Target: a deazaflavin-dependent oxidoreductase of the nitroreductase family, from Actinomycetes.

Target sequence: MSFNEQVITEFRANGGRVESAAGFGSNLVLIHSRGAQTGRERVNPALALRDGDGWLVIGSAKGAPKHPGWVFNLRADPDAEIEVPGAAGVERVAVTAAELTGSEHERAFARFVERSPAFATYQSRAGRTLPVIRFTPRPGPATPDLRP

Starting binder sequence: QEDLFDELEDLWDEFLSAYEFFSFNLGDENPNSSDLKKFLKILEELLERFEEIYDEFMKSTNSKDLKEYVKESREIIKRFLKIAMKEFRKKLK

Backbone model:
Amino acid sequence: MSFNEQVITEFRANGGRVESAAGFGSNLVLIHSRGAQTGRERVNPALALRDGDGWLVIGSAKGAPKHPGWVFNLRADPDAEIEVPGAAGVERVAVTAAELTGSEHERAFARFVERSPAFATYQSRAGRTLPVIRFTPRPGPATPDLRP
Amino acid sequence: QEDLFDELEDLWDEFLSAYEFFSFNLGDENPNSSDLKKFLKILEELLERFEEIYDEFMKSTNSKDLKEYVKESREIIKRFLKIAMKEFRKKLK
Repeated sequence: MSFNEQVITEFRANGGRVESAAGFGSNLVLIHSRGAQTGRERVNPALALRDGDGWLVIGSAKGAPKHPGWVFNLRADPDAEIEVPGAAGVERVAVTAAELTGSEHERAFARFVERSPAFATYQSRAGRTLPVIRFTPRPGPATPDLRP
Repeated sequence: QEDLFDELEDLWDEFLSAYEFFSFNLGDENPNSSDLKKFLKILEELLERFEEIYDEFMKSTNSKDLKEYVKESREIIKRFLKIAMKEFRKKLK
């Protein structure tokens, strides 16, 4: 069983809490994306910061120049889904991904560095700006008016 | 082939996630050495699997650009593992 499979299993079994693998508590989301080459669905746990009604994740290839996996998929199709901790267990949330730029990126990146100094190390090694993505909730399926 | 590239991308994504969790635990005021050791073992195993797929990928692909991309990913994984091992030893001292 892979590391991600173990984390995903615990996340889903414990209402979004992952204590045995990383001590992150409720600071994770599961990102659903689809592989560009095979179309395979991938589910990736990611450290997340709550940001108003949305969530921040930092997606980097950790210095890889060109092809971050799930970041690439979100850039190609920003309408995605995440699994998050909720009051009644894990919630699936339809979201729109937006890559932050300028001062918004700077502030969000600083928040990630406060949580883990490794992100400053990643930034130094990458030679490029590490992308920070904000997930904003979309209305659920019952929210759009389906009548003519 | 394309399947091998996707497998390397899966391993790349998984390594990055595990390294982030290792780094998060390393920054704790009182890091649990058992947890740090567990994550380090996972990083080592991911590198081993990456190397196995890497060799077959490099034999079977014609794309120079994909080869360079994967070579760079491999070097980053090896560098991050070295850093993780060094930091783990420091915390155990």

Every structure and every effect on binding described here was computed by a structure prediction model, the effects from its scoring of the interface; nothing was measured.

## Round 1: Asp10Tyr/Ser17Phe

Is binding to the target predicted to be enhanced by the Asp10Tyr/Ser17Phe variant?

Yes, greatly enhanced, by prediction. Both positions lie on the binder's first helix. Asp10 forms salt bridges with the target's Arg40 and Arg42. Tyr10 gives these up, but lies against Arg42, Val43 and Asn44 and hydrogen-bonds to Asn4 and to the backbone of Val43. Ser17 touches only the target's Phe3, whereas Phe17 also reaches Val7, Phe24, Leu28 and Pro45. A large aromatic side chain probably suits that greasy patch, though the two mutations share the credit. Both are carried forward in the new parent sequence.

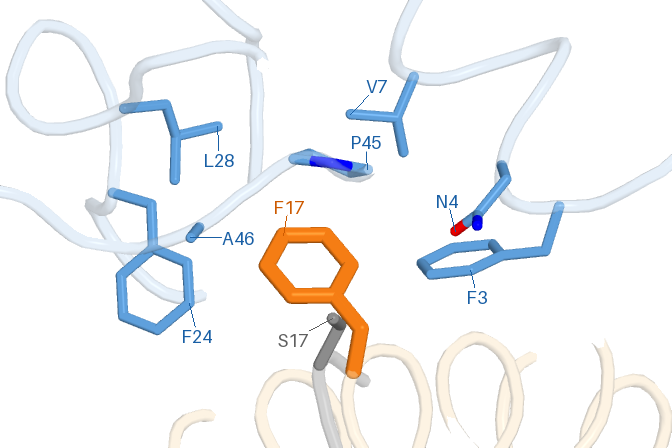
Close-up of Ser17Phe, with the old side chain in gray, the new one in orange and target residues, including Phe3, Val7, Phe24, Leu28 and Pro45, in blue. Dashes in these pictures mark polar contacts in a single prediction; the text counts only contacts that most of the models share.

## Round 2: Glu2Asp/Tyr10Gln

Does Glu2Asp/Tyr10Gln favour predicted binding or disfavour it?

It disfavours it, according to the model. Near the start of helix 1, Glu2 has no steady partner, and Asp2 only grazes the target's Gln37 and Thr38. Tyr10 has more to lose: Gln10 keeps just a light touch on Arg42, without the hydrogen bonds to Asn4 and the Val43 backbone. The binder's Glu7 also loses its salt bridge with Arg42. Glutamine has no aromatic ring to cover this surface, which may explain the drop. The parent sequence stays.

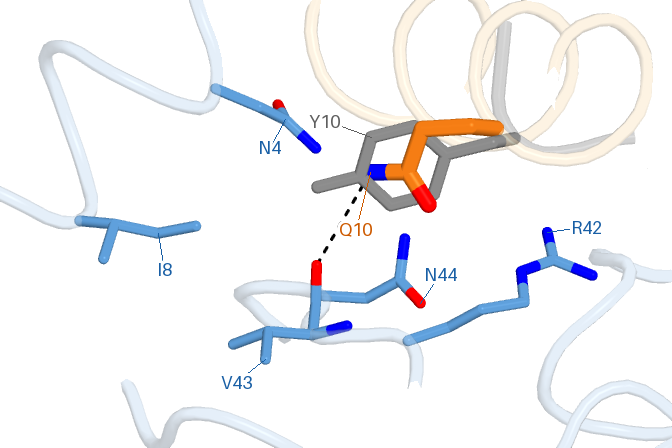
Close-up of Tyr10Gln, with the target's Asn4, Arg42, Val43 and Asn44 among the residues drawn.

## Round 3: Phe5His/Glu14Gln

Is the Phe5His/Glu14Gln variant a stronger predicted binder?

No, it is expected to bind about as well as the parent sequence. Phe5, early in helix 1, rests against the target's Gln37; His5 makes only slight contact there. Further along, Glu14 hydrogen-bonds to Ser2 and to the backbone of Phe3 and Asn4. Gln14 loses those bonds and simply leans on Asn4. The contacts alone don't explain why so much can go at so little predicted cost. Neither mutation is kept.

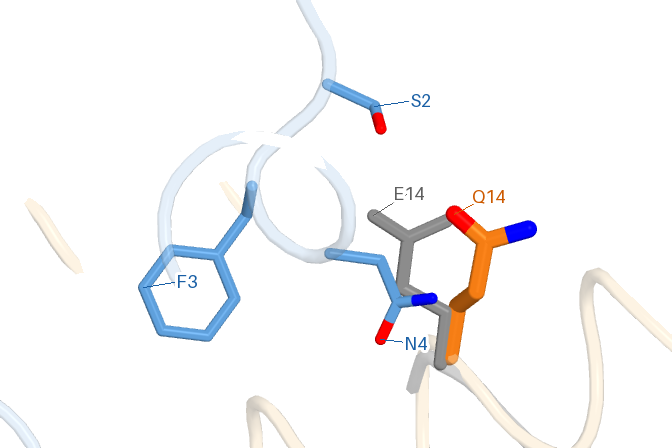
Close-up of Glu14Gln, with the target's Ser2, Phe3 and Asn4.

## Round 4: Ser23Glu/Phe24Trp

Is it correct to say that the Ser23Glu/Phe24Trp variant outperforms the parent sequence in predicted binding?

Incorrect; it is predicted to underperform. These neighbours sit towards the end of helix 1. Ser23 hydrogen-bonds to the target's Lys62, while Glu23 bonds to Tyr122 instead. The binder's Phe24 lies against the target's Ala22; Trp24 moves over to the target's own Phe24. Contacts are exchanged rather than simply lost, so they give no clear reason for the decline. The parent sequence is unchanged.

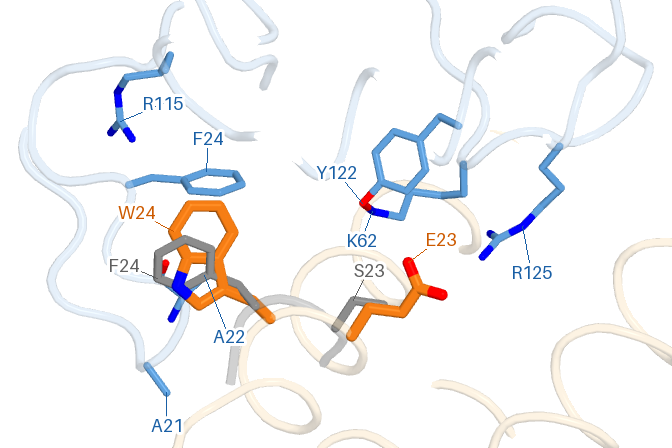
Close-up of Phe24Trp and Ser23Glu, with the target's Ala22, Phe24, Lys62 and Tyr122 among the residues drawn.

## Round 5: Glu7Leu/Phe17His

Would Glu7Leu/Phe17His be considered an affinity-maturing change, by prediction?

No, it is predicted to erode affinity badly. On helix 1, Glu7 pairs with the target's Arg42; Leu7, with no charge, merely brushes it. His17 still meets Phe3, Val7 and Pro45 but loses Phe24 and Leu28. Elsewhere, the binder's Ser23 and Phe80 both let go of Lys62. A lost charge pair and a more polar ring in a greasy patch may each contribute, but the round can't separate them. The parent sequence stays.

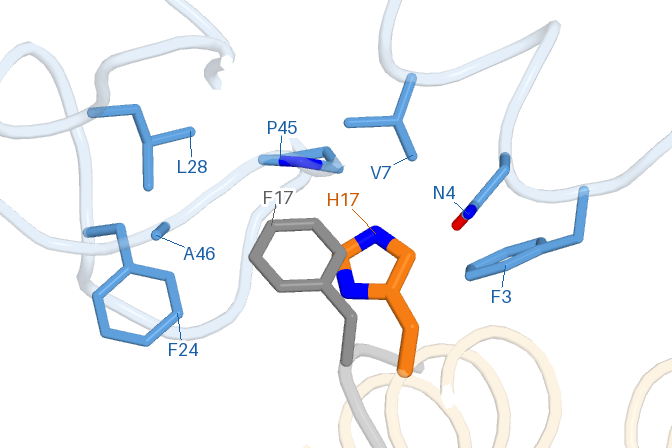
Close-up of Phe17His, with the target's Phe3, Val7, Phe24, Leu28 and Pro45 among the residues drawn.

## Round 6: Asp13Asn/Ile42Ala

Is binding to the target predicted to be enhanced by the Asp13Asn/Ile42Ala variant?

No, it is predicted to be strongly diminished. Asp13, on helix 1, sits against the target's Pro68, Gly69 and Trp70 and hydrogen-bonds to the backbone of Gly69 and Trp70. Ile42, on helix 2, covers Phe3. In the variant, the model can't place either new side chain reliably, so there are no trustworthy contacts to read. Asparagine removes a negative charge and alanine trims a greasy side chain; either could be responsible. Neither mutation is adopted.

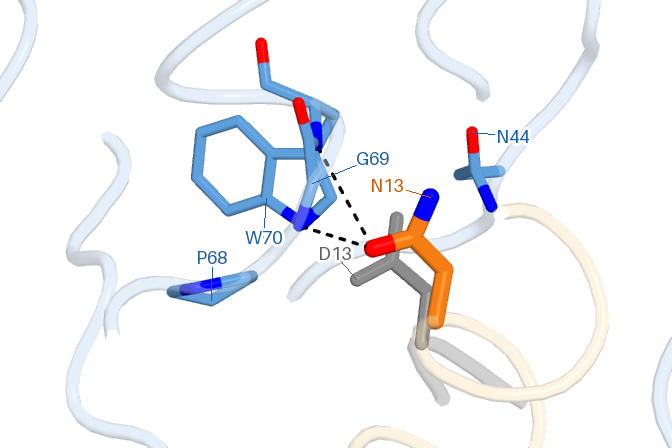
Close-up of Asp13Asn, with the target's Asn44, Pro68, Gly69 and Trp70.

## Round 7: Ala18Leu/Phe80Asp

Does Ala18Leu/Phe80Asp favour predicted binding or disfavour it?

It disfavours it, the model suggests. On helix 1, Ala18 and Leu18 both rest on the target's Phe3. On helix 3, Phe80 covers Lys62 and Ala64, while Asp80 forms a salt bridge with Lys62. Binder residue Glu9 also gains a salt bridge with Lys66, but the hydrogen bonds from Tyr10 to Asn4, Glu14 to Ser2 and Ser23 to Lys62 disappear. The new charge pairs perhaps don't repay those losses. The parent sequence stands.

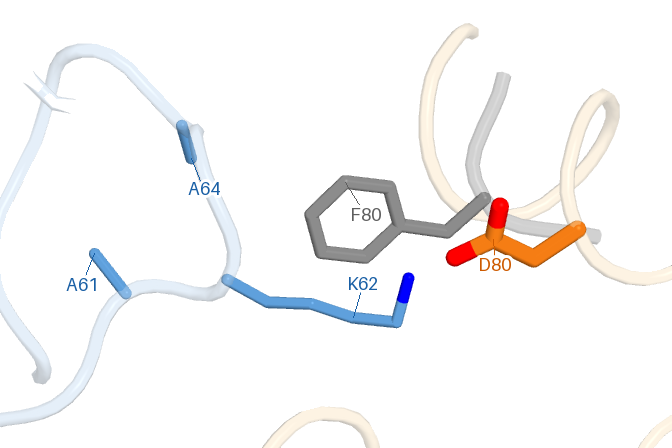
Close-up of Phe80Asp, with the target's Ala61, Lys62 and Ala64.

## Round 8: Phe24Ile/Ser73Gln

Is the Phe24Ile/Ser73Gln variant a stronger predicted binder?

No, it is predicted to be a weaker one. Late in helix 1, Ile24 rests on the target's Phe24 rather than its Ala22, the same exchange seen with Trp24. On helix 3, Ser73 hydrogen-bonds to Lys66; Gln73 only lies against it. The binder's Glu72 gains a salt bridge with Lys66, yet Tyr10 loses its bond to Asn4 and Phe80 its hold on Lys62. The lost polar contacts may outweigh the new pair. Nothing is carried forward.

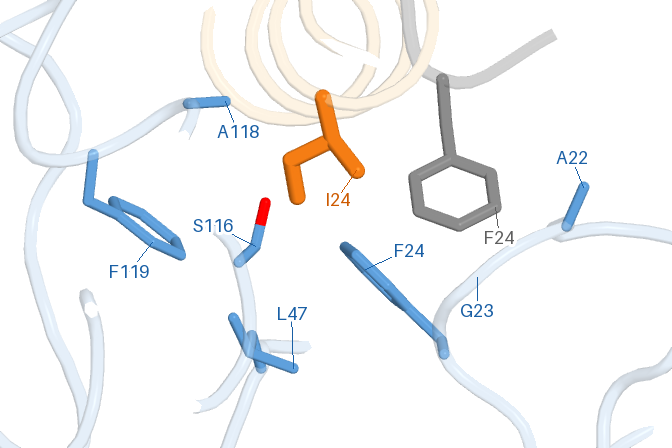
Close-up of Phe24Ile, with the target's Ala22, Gly23, Phe24 and Leu47 among the residues drawn.

## Round 9: Phe17Leu/Asn25Leu

Is it correct to say that the Phe17Leu/Asn25Leu variant outperforms the parent sequence in predicted binding?

Incorrect; predicted performance is on par. Leu17 keeps the target's Phe3 and Pro45 but gives up Val7, Phe24 and Leu28. At the end of helix 1, Asn25 has no steady partner, while Leu25 settles on Ala22. The binder's Leu16 and Glu20 also pick up Pro68 and Leu47. These gains may offset what the smaller side chain at position 17 gives up. The parent sequence keeps Phe17 and Asn25.

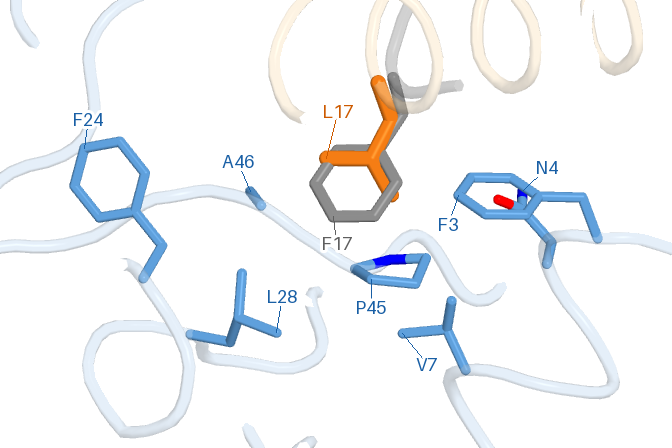
Close-up of Phe17Leu, with the target's Phe3, Val7, Phe24, Leu28 and Pro45 among the residues drawn.

## Round 10: Asp6Gln/Glu20Met

Would Asp6Gln/Glu20Met be considered an affinity-maturing change, by prediction?

No, it is predicted to erode affinity. Asp6, on helix 1, hydrogen-bonds to both the side chain and the backbone of the target's Thr38 and also touches Gly35 and Gln37. Gln6 keeps only the side-chain bond and some contact with Thr38. Glu20 lies against Phe24; Met20 turns to Leu47 and Ser60. The binder's Trp12 and Asp13 lose Pro68 and Gly69 respectively. The weaker grip on Thr38 may matter, but Met20 can't be excluded. The parent sequence remains.

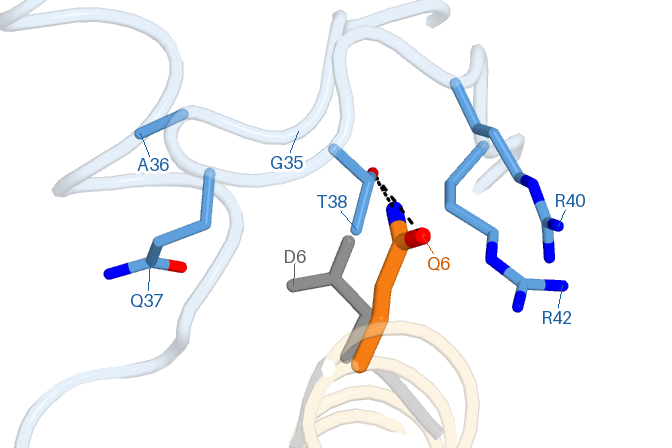
Close-up of Asp6Gln, with the target's Gly35, Gln37, Thr38 and Arg42 among the residues drawn.

## Round 11: Glu14Arg/Ser23Gln

Is binding to the target predicted to be enhanced by the Glu14Arg/Ser23Gln variant?

No, it is predicted to be greatly diminished. Arg14 loses Glu14's hydrogen bonds to Ser2 and to the backbone of Phe3 and Asn4, keeping only contact with Asn4. Gln23 finds no steady partner in place of Lys62, and Tyr10 loses its bond to Asn4. Gln14 gave up the same bonds in round 3 without a predicted penalty, so the reversed charge at 14 or the change at 23 may matter more. Both mutations are dropped.

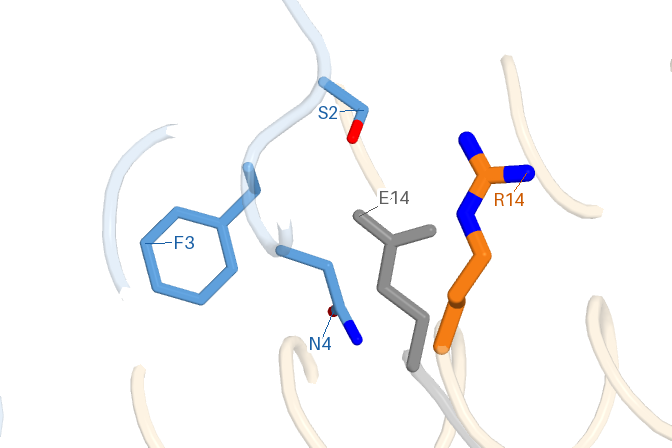
Close-up of Glu14Arg, with the target's Ser2, Phe3 and Asn4.

## Round 12: Phe17Met/Phe80Met

Does Phe17Met/Phe80Met favour predicted binding or disfavour it?

It disfavours it, by the model's estimate. Met17 retains the target's Phe3 and Pro45 but not Val7, Phe24 or Leu28. On helix 3, Met80 skims Ala61 and Ala64 and no longer covers Lys62. Leu17 kept the same partners as Met17 while its round stayed level, so position 17 alone doesn't clearly explain this result; the loss of the aromatic ring at 80 may contribute. The parent sequence keeps both phenylalanines.

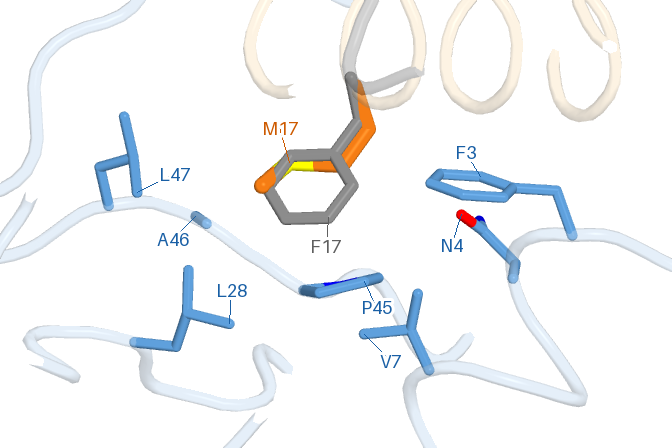
Close-up of Phe17Met, with the target's Phe3, Val7, Leu28 and Pro45 among the residues drawn.

## Round 13: Phe17Glu/Ser23Gln

Is the Phe17Glu/Ser23Gln variant a stronger predicted binder?

No, it is predicted to be a weaker binder. Glu17 hydrogen-bonds to the target's Asn4 and Asn44 and touches Pro45, but abandons Phe3, Val7, Phe24 and Leu28. Gln23 again lacks a steady partner, losing Lys62. The binder's Glu7 gains a salt bridge with Arg40, which evidently isn't enough. A charged side chain is probably a poor match for the greasy patch, though Gln23 may share the blame. The parent sequence holds.

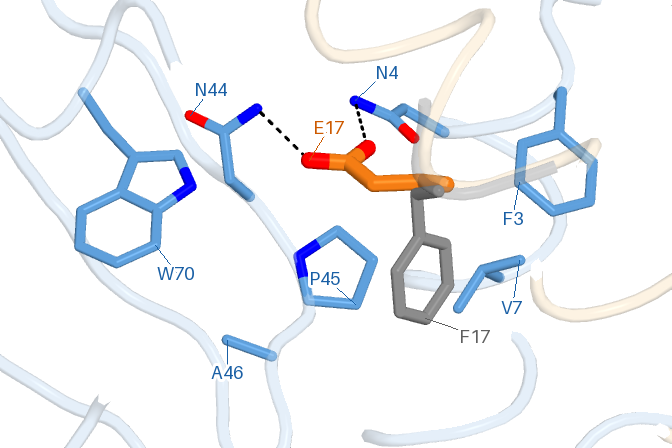
Close-up of Phe17Glu, with the target's Phe3, Asn4, Val7, Asn44 and Pro45 among the residues drawn.

## Round 14: Glu20Asn/Tyr69Ser

Is it correct to say that the Glu20Asn/Tyr69Ser variant outperforms the parent sequence in predicted binding?

Incorrect; predicted performance is on par. On helix 1, Glu20 rests against the target's Phe24, while Asn20 makes faint contact with Ser60 and Tyr122. On helix 3, Tyr69 lies over Lys66 and bonds to it through its own backbone. Ser69 keeps that backbone bond and adds one from its side chain. This preserved hold on Lys66 may help balance the lost contacts. Neither mutation is carried forward.

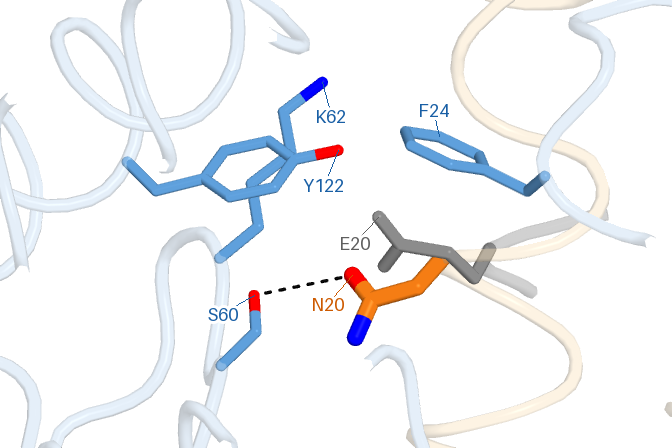
Close-up of Glu20Asn, with the target's Phe24, Ser60, Lys62 and Tyr122.

## Round 15: Phe21Ile/Asp28Tyr

Would Phe21Ile/Asp28Tyr be considered an affinity-maturing change, by prediction?

Yes, it is predicted to mature affinity, by a plain margin. On helix 1, Ile21 stays against the target's Phe3 and Ser20 and trades Phe24 for Ala21. In the loop that follows, Asp28 has no steady partner and Tyr28 only grazes Gly23. The binder's Phe39 gains Ser20, while Glu14 loses its bond to Ser2. Such modest shifts don't really explain the gain, and the two mutations can't be separated. Both join Tyr10 and Phe17 in the new parent sequence.

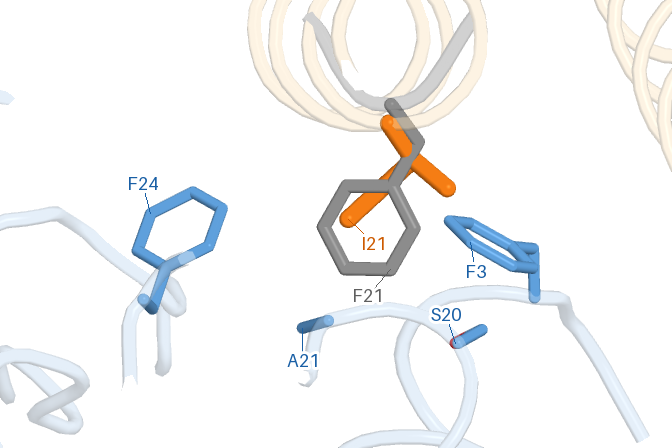
Close-up of Phe21Ile, with the target's Phe3, Ser20, Ala21 and Phe24.

## Round 16: Asp6Asn/Asp13Met

Is binding to the target predicted to be enhanced by the Asp6Asn/Asp13Met variant?

No, it is predicted to be severely diminished. Asp6 now forms a salt bridge with the target's Arg42 as well as bonding to Thr38; Asn6 loses both and lightly touches Gln37, Pro68 and Gly69. Met13 stays near Trp70 but gives up the hydrogen bonds to the backbone of Gly69 and Trp70. The whole binder shifts, and Tyr10 loses the Val43 backbone. Removing two negative charges probably loosens this end of the helix. The parent sequence is retained.

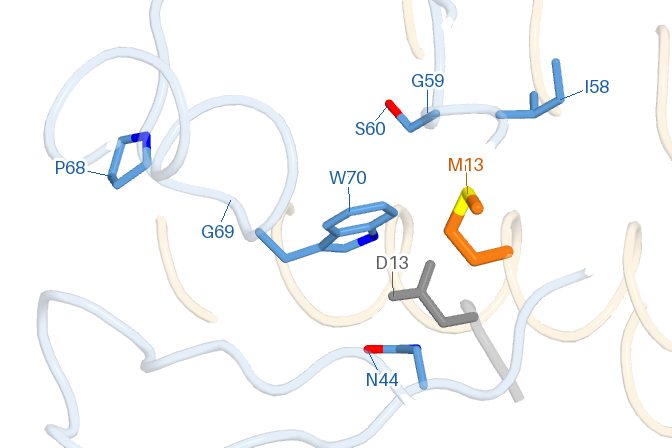
Close-up of Asp13Met, with the target's Pro68, Gly69 and Trp70 among the residues drawn.

## Round 17: Tyr10Asn/Glu14Met

Does Tyr10Asn/Glu14Met favour predicted binding or disfavour it?

It strongly disfavours it, the model predicts. Asn10 barely meets the target's Arg42, losing Tyr10's bonds to Asn4 and the Val43 backbone. Met14 still covers Phe3 and Asn4, but without Glu14's hydrogen bonds to their backbone. Asparagine is small and lacks tyrosine's ring, a likely part of the problem, though Met14 may add to it. The parent sequence from round 15 stands.

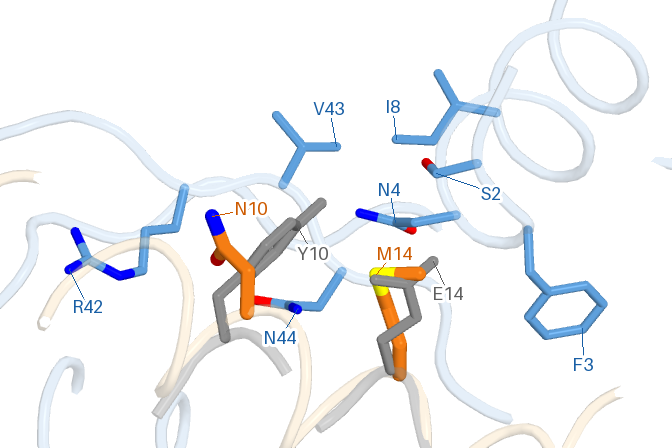
Close-up of Glu14Met and Tyr10Asn, with the target's Phe3, Asn4, Arg42 and Val43 among the residues drawn.

## The resulting design

Which sequence comes out best?

The round 15 design does, carrying Asp10Tyr, Ser17Phe, Phe21Ile and Asp28Tyr. It is predicted to bind far better than the starting sequence, with a confidently modelled interface; whether it truly binds is unknown.

Final binder sequence: QEDLFDELEYLWDEFLFAYEIFSFNLGYENPNSSDLKKFLKILEELLERFEEIYDEFMKSTNSKDLKEYVKESREIIKRFLKIAMKEFRKKLK

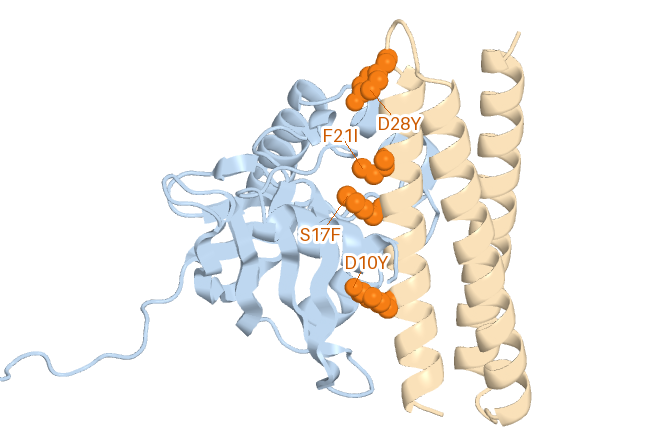
The whole final complex, with the target in pale blue, the binder in pale orange and side chains that differ from the start as orange spheres.

## What this target wants

What do the predictions favor in a binder?

They favor a first helix that combines greasy, aromatic and acidic side chains. Position 17 wants a large hydrophobic one against the target's Phe3, Val7, Phe24, Leu28 and Pro45: Phe serves best, Leu held level alongside Asn25Leu, and the rounds with His, Met or Glu fell. Position 10 favors Tyr, beside Asn4, Arg42 and Val43; the rounds with Gln and Asn both lost ground.

Acidic residues look valuable at 6, 7 and 13, facing Thr38, Arg42 and the Gly69–Trp70 backbone. Position 14 tolerated Gln, but the rounds with Arg or Met fell sharply. Ser23, which bonds to Lys62, seems better left alone, as do Phe24 and Phe80. Ile21 is welcome alongside Tyr28, for reasons the contacts leave open.

What is best avoided? Polar or charged side chains in the greasy patch, and loss of negative charge near Arg42 and Gly69. Because every round paired two mutations, these remain leanings rather than rules for single positions.